Design review of a minibinder against a putative S-adenosylmethionine-dependent methyltransferase

The starting design was an 83-residue minibinder that sat against a putative S-adenosylmethionine-dependent methyltransferase, mainly through its fourth helix and its N-terminal loop. All structures and effects on binding described here were computed, not measured.

Target sequence: MKYLGLDLVIYPSVYEPAEDSFLLANAAMKLRGKILEIGCGSGIVSLICAREGGNVLGVDVNPEAVKCAKINAKRNKIKSVQFIESDLFSNVPKQQFDAILFNPPYLPTSREEVIEGDLNLAFDGGPDGLSVIKQFLNHVDSYLKPGGVLLIILSSLTNEKAIIRKLQEMGYKINFIAQEKFFFEKLYLTKATKP

Starting binder sequence: QKMNIFNVMTPEFIKSIKEFAKILKFDESEETAEKVKELLKKLLKKMPDNPDAQILLKLVSESSPKEIIRFFKRMARVIRKLQ

Predicted complex (target, then binder):
């Protein structure tokens, strides 16, 4: 596929860029300095950031995504980017970034909890229910510079209010940057600034 | 208006979304989008006592061919992200 001058190969096992990817890429292309993307997929967001002058580390738990992103970096002749396999922060070098980017997967939740749209239980999950977003939020602060920014895609189909409340409790300043509307879902591009 | 799409997502609905999204992946013409729109409307009309299905039926009925294609593509991706 082609997007903003990138020519991307998308492996069948890798998330094909869509409206959530484009929301994140459009906001993130303005970022500079050291940038971390959690869940880089095909590399579309990381590659745009690197082309625009960022020094980017993209990570994904899916080794096929990492391979796909590396091929896309080569195809587009982008050199200021690295891709590694990592489960969230597990293999990320201990350092502080100027920005962190995250388009999280949807969390397994009960049908009733999603219906209400006000889900607190994703942070309090049962023995097998510890959410990816909860684990992300537990570690993000130590990887982000003071004054650094988190760009996160939140969906009205998930616990967006609970996630925002948690970030505010951690001291972050929240701004809504953009949104995308569908019949059944709103996607929010949210900027959280570390004090 | 708050619609909860998960109240509409019966096994039959999910199967239909996947089938219609595959059709639209290979043929994004306005004619095909209108045909798939009418099939979805028929499916939703079978759920008259489901308030979320009736909200979706109204939205779908008022939609352009481009909006229908966008709906099916996004709905198929949401289904994939839940698995």
């Amino acid at each position: 596929m082609k997007y903003l001058g990138l020519d991307l190969v998308i492996y069948p096992s890798v998330y094909e860029p869509a409206e959530d990817s484009f929301l994140l890429a459009n906001a993130a292309m303005k970022l500079r300095g050291k940038i971390l993307e959690i869940g880089c997929g095909s590399g579309i967001v990381s590659l745009i950031c690197a082309r625009e002058g960022g020094n980017v580390l993209g990570v994904d738990v899916n080794p096929e995504a990492v391979k796909c992103a590396k091929i896309n970096a080569k195809r587009n002749k982008i050199k200021s980017v690295q891709f590694i396999e990592s489960d969230l922060f597990s293999n990320v070098p201990k350092q502080q970034f100027d920005a962190i980017l995250f388009n999280p997967p949807y969390l397994p939740t009960s049908r009733e909890e999603v219906i209400e749209g006000d889900l607190n239980l994703a942070f309090d999950g049962g023995p097998d229910g510890l959410s990816v977003i909860k684990q992300f939020l537990n570690h993000v602060d130590s990887y982000l510079k003071p004054g650094g920014v988190l760009l996160i895609i939140l969906s009205s189909l998930t616990n967006e209010k609970a996630i925002i409340r948690k970030l505010q409790e951690m001291g972050y300043k929240i701004n809504f940057i953009a949104q995308e509307k569908f019949f059944f879902e709103k996607l929010y591009l949210t900027k959280a600034t570390k004090p | 208006q708050k619609m909860n799409i998960f109240n509409v997502m019966t096994p039959e609905f999910i199967k239909s979304i996947k089938e219609f999204a595959k059709i639209l992946k290979f043929d994004e013409s306005e004619e095909t989008a209108e045909k798939v729109k009418e099939l979805l409307k028929k499916l939703l009309k079978k759920m008259p006592d489901n308030p979320d299905a009736q909200i979706l039926l109204k939205l779908v009925s008022e939609s352009s061919p481009k909006e229908i294609i966008r709906f099916f593509k996004r709905m198929a991706r949401v289904i994939r992200k839940l698995q």

On helix 4, binder R70 formed salt bridges with target E19 and E180, and binder R74 with target D20 and E185. Binder M3, I5, F71, M75 and V78 gathered around target F184. Toward the end of the helix, binder R77, R80 and K81 met the target loop running from P12 to A18, while binder L82 rested against target Y106.

The first design, L82F, tied with the start in predicted binding. The leucine had touched target Y106, and the larger phenylalanine reached target L107 as well. That extra hydrophobic contact brought no clear benefit, and the leucine stayed.

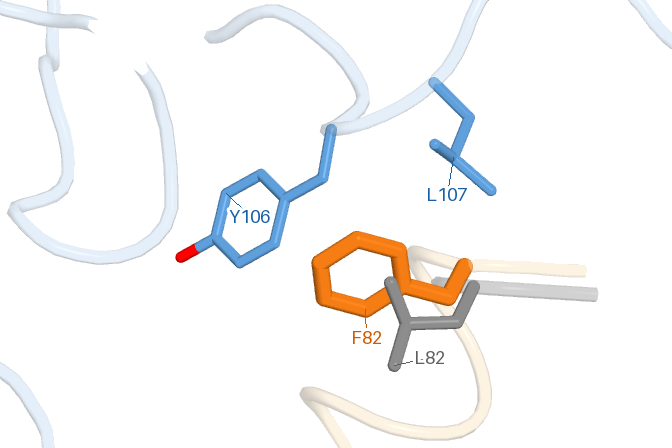
L82F beside target Y106 and L107, with the old side chain in gray, the new one in orange and target residues in blue. Only one of the repeated predictions is pictured each time, with dashes for its possible hydrogen bonds; some don't hold up in repeat predictions, and the text doesn't count them.

With I5S+R70D+R80M, binding was expected to fall far below that of the start. Binder I5 had lain against target F184, R70 had paired with target E19 and E180, and R80 had hydrogen-bonded to the backbone of target P12. The variant could not be placed reliably, so its contacts were unknown. Shrinking a hydrophobic side chain to serine and putting aspartate beside glutamates were both plausible causes, but this design could not separate them.

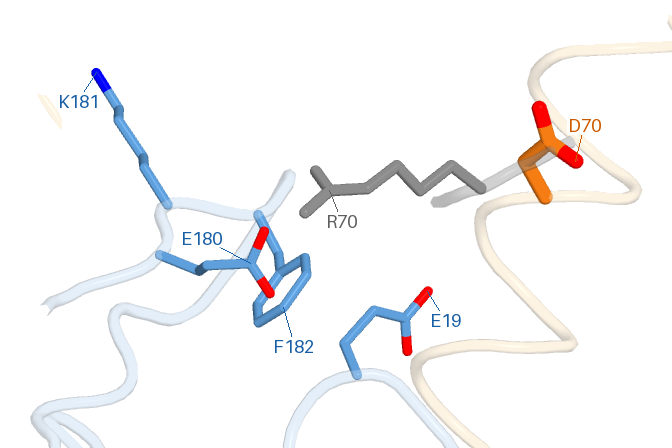
R70D with target E19, E180, K181 and F182.

Built into the starting design, F6L+L56A+R80M preserved modelled binding and was not kept. Binder L6 still touched target L157, but lost the contact with target V114 and the backbone hydrogen bond to target R111. Binder A56 gave up a marginal contact with target F183, and M80 exchanged the hydrogen bond to target P12 for contact with target Y15. The effects may have been small or may have cancelled.

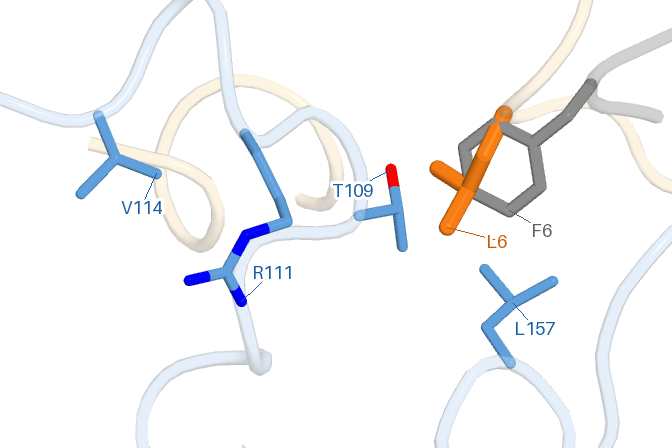
F6L with target T109, R111, V114 and L157.

The predicted outcome for I5T, compared with the start, was a large loss. The isoleucine had lain against target F184, and with threonine no dependable binding arrangement emerged. Threonine is similarly branched but smaller and polar, which suggested that this site needed a substantial hydrophobic side chain. That reading also fitted the earlier design containing I5S.

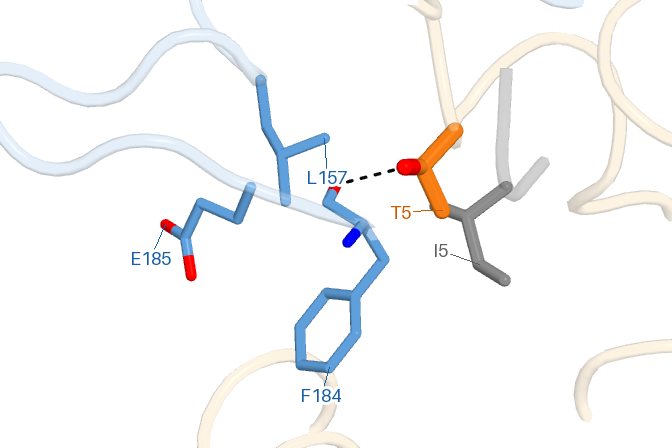
I5T with target L157, F184 and E185.

R80Q against the start gave a large predicted advantage to the variant. The arginine's hydrogen bond to target P12 gave way to hydrogen bonds with the backbone of target V14 and E16, plus contact with target Y15. Elsewhere, binder F6 reached target L119, and binder R77 lost its bond to the backbone of target E16. Glutamine's shorter side chain, able both to donate and to accept hydrogen bonds, probably matched this stretch of backbone better. This became the working design.

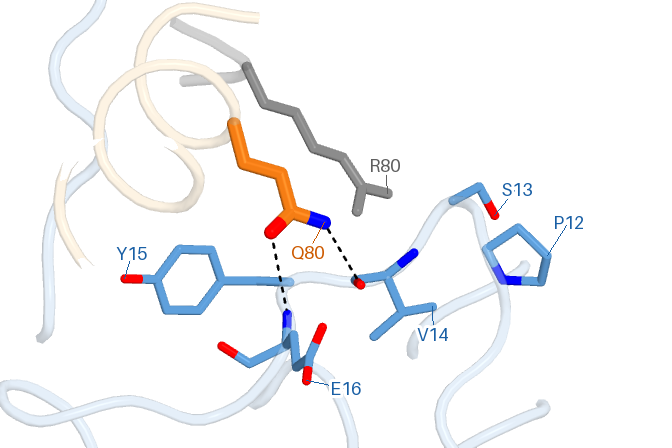
R80Q with target P12, S13, V14, Y15 and E16.

Once F71Q+R74I+V78K was introduced, binding was expected to drop sharply relative to the working design. Binder F71 had touched target F183 and F184, R74 had bridged to target D20 and E185, and V78 had nestled among target Y106, L157 and F184. The variant's placement was too uncertain to read. It removed a paired charge and put polar groups at hydrophobic sites, and any of these changes could have contributed.

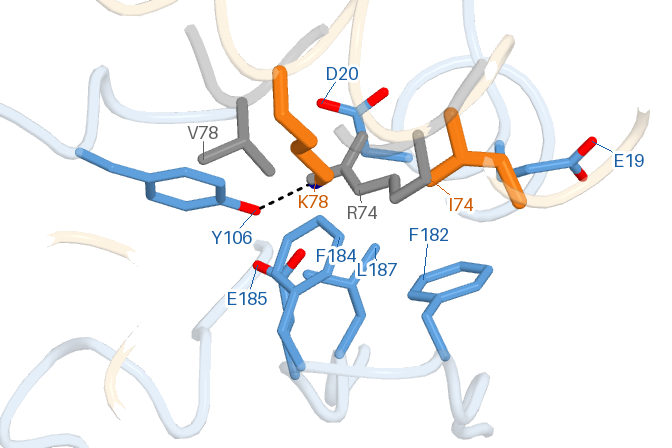
R74I and V78K with target E19, D20, Y106, F182, F184, E185 and L187.

Made in the working design, R77S left predicted binding about level. Serine retained contact with target Y15 but lost target A18 and the salt bridge to target E16. Binder F6 and L59 also slipped away from target L119 and F183, respectively. The salt bridge apparently added little overall, although R77 stayed in the working design.

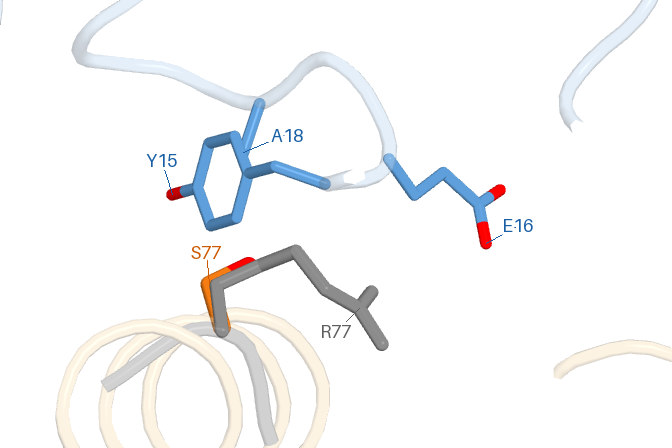
R77S with target Y15, E16 and A18.

For L59Y, the computed result against the working design was a gain. Both side chains touched target F183, but with tyrosine, binder M3, I55 and L56 also closed around that ring. In exchange, binder M3 left target F184, F6 left target L119, and S63 left target F183. The larger aromatic residue may have helped helix 3 cover F183 more fully. The working design now carried L59Y+R80Q.

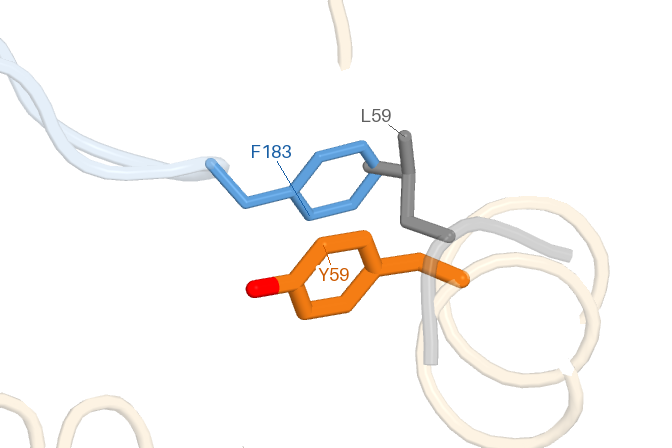
L59Y with target F183.

K25N+Y59I+R74M against the working design left the predicted advantage heavily with the working design. Binder N25 lost the lysine's salt bridge to target E16. Binder I59 still touched target F183, but M3, I55 and L56 no longer did, and the binder shifted. Binder M74 kept only target F182, giving up, among other contacts, the salt bridges to target D20 and E185 and hydrogen bonds to target Y15 and Y106. Losing that network was a likely contributor, though it was not isolated.

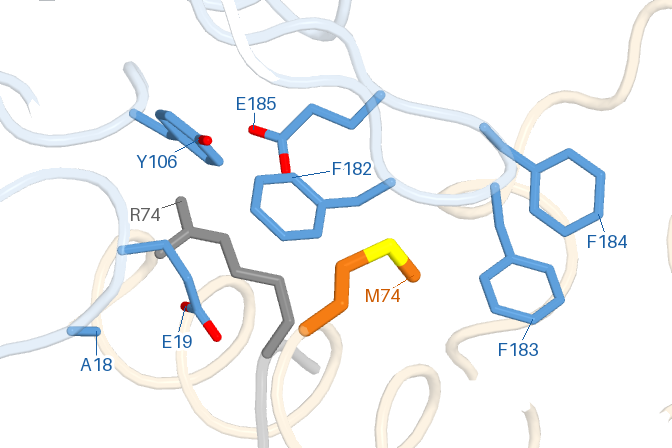
R74M with target A18, E19, Y106, F182, F183, F184 and E185.

With R74Y+M75L+Q80W, binding was expected to be far weaker than in the working design. Binder Y74 hydrogen-bonded to target E185 but could not replace the arginine's salt bridges, and L75 lost the methionine's contact with target F184. Binder W80 spread over target S13, V14 and Y15 without the glutamine's bond to the backbone. The binder shifted again, pulling I5 off target F184. Added bulk seemed a poor substitute for the polar contacts.

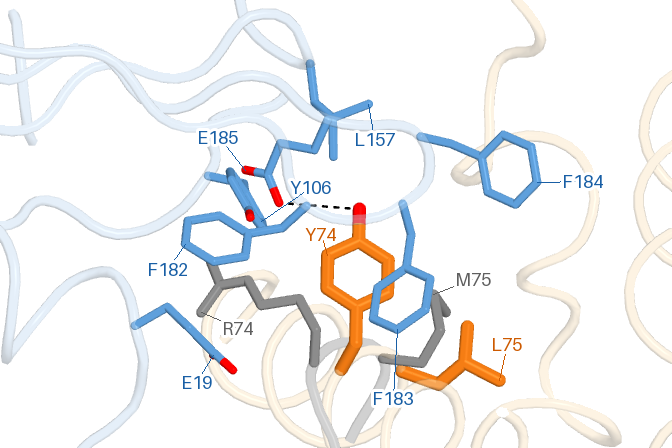
R74Y and M75L with target E19, Y106, L157, F182, F183, F184 and E185.

Introduced into the working design, R70W loosened modelled binding. Tryptophan stayed against target F182 and hydrogen-bonded to target E19, but the salt bridge to target E180 and the bond to the backbone of target K181 disappeared. This acidic patch appeared to prefer a positive charge, consistent with the design containing R70D.

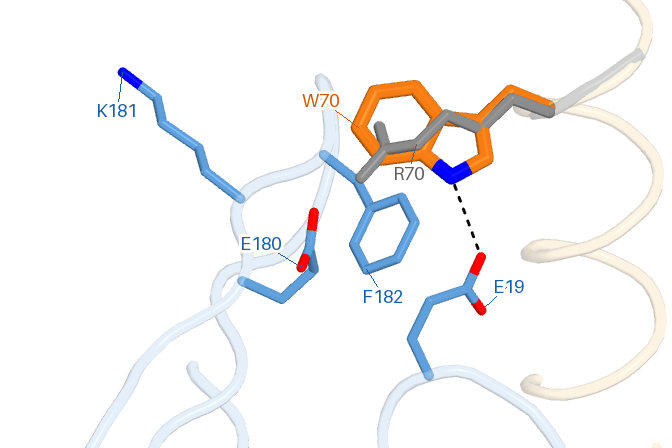
R70W with target E19, E180, K181 and F182.

The predicted outcome for F6K, set beside the working design, was a wash. Lysine kept the phenylalanine's contact with target L157 and added a hydrogen bond to its backbone, while binder I5 lost touch with that residue. A ring seemed unnecessary here, as the design containing F6L had also suggested. The change was not carried forward.

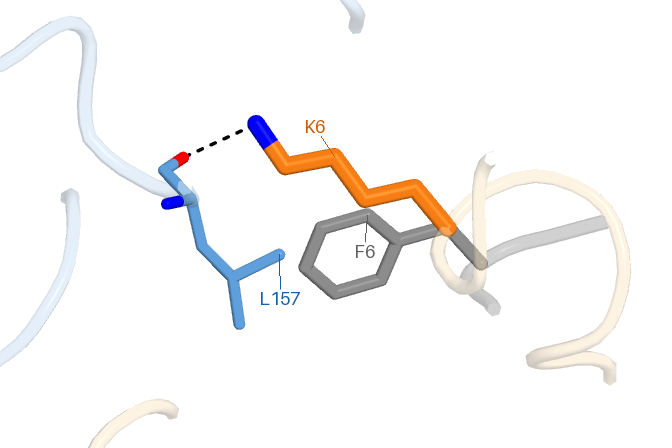
F6K with target L157.

Between Q80K and the working design, the prediction favored the working design. The glutamine had bonded to the backbone of target V14 and touched target Y15, whereas lysine found no lasting partner. Like the original arginine, its side chain cannot accept a hydrogen bond, which supported the idea that a neutral amide suited this loop better than a long cation.

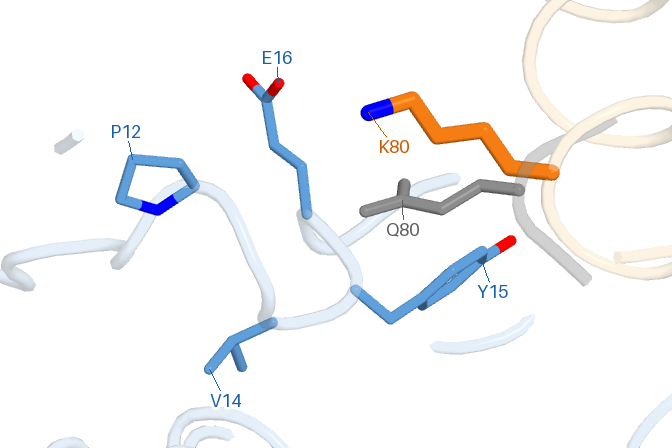
Q80K with target P12, V14, Y15 and E16.

With M75A+R77S+L82M, binding was expected to increase over the working design. Binder A75 still touched target F184, S77 kept only target Y15, and M82 merely grazed target Y106, where leucine had sat firmly. Meanwhile binder F6 gained contact with target Y106, and V78 with target F184. Smaller side chains may have let their neighbors settle closer, but the changed residues' own contacts did not explain the gain. R77S alone had been neutral in an earlier background, and no single change could be credited. All three were kept.

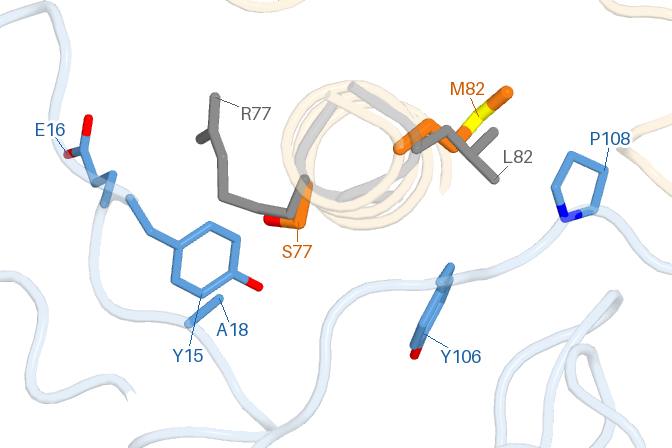
R77S and L82M with target Y15, E16, A18, Y106 and P108.

Added to this new working design, N4Y+F6Y+R74N greatly weakened predicted binding. Binder position 4 made no stable contact before or after. Binder F6 had lain against target Y106, P108 and L157, whereas Y6 only brushed P108. Binder N74 hydrogen-bonded to target E185 and the backbone of target F184 but formed no salt bridges. Binder R70 also lost its bridge to target E180, and Q80 its bond to target V14. The missing charge at position 74 was again a likely cause, though F6Y may have contributed.

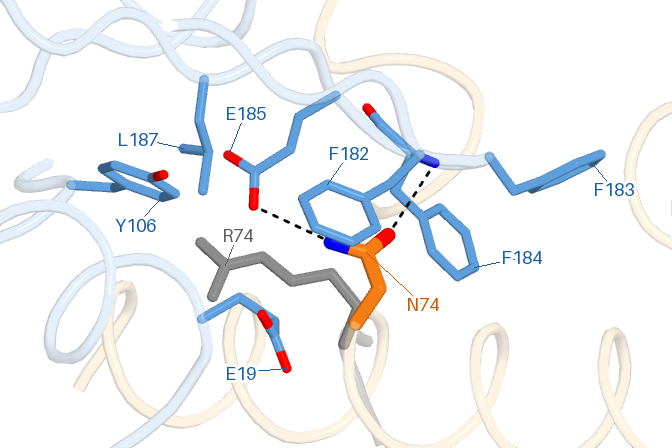
R74N with target E19, Y106, F182, F183, F184, E185 and L187.

The best design overall carried L59Y+M75A+R77S+R80Q+L82M. Its predicted binding was far better than that of the start, and its interface was modelled with confidence.

Final binder sequence: QKMNIFNVMTPEFIKSIKEFAKILKFDESEETAEKVKELLKKLLKKMPDNPDAQILLKYVSESSPKEIIRFFKRAASVIQKMQ

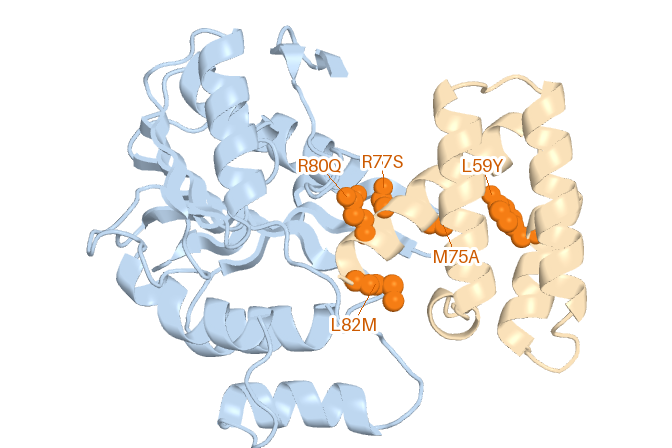
The whole final complex, with the target in pale blue, the binder in pale orange and side chains that differ from the start as orange spheres.

The predictions favored a binder that covered target F183 and F184 with hydrophobic side chains and paired the nearby acids with arginines. Single changes supported isoleucine at binder position 5 against target F184, tyrosine at 59 against target F183, arginine at 70 beside target E180, and glutamine at 80 along the backbone of target V14 and E16. Binder R74, bridging target D20 and E185, also looked central: every design replacing it fared far worse, although each carried other changes. Binder F71, V78 and K81 remained in the interface but were never varied alone.

There was more freedom at binder positions 6, 77 and 82, and alanine was accommodated at 75. The predictions argued against a small polar residue at 5, a long cation at 80, and giving up the positive charge at 70 or 74, even for a side chain that made a new hydrogen bond.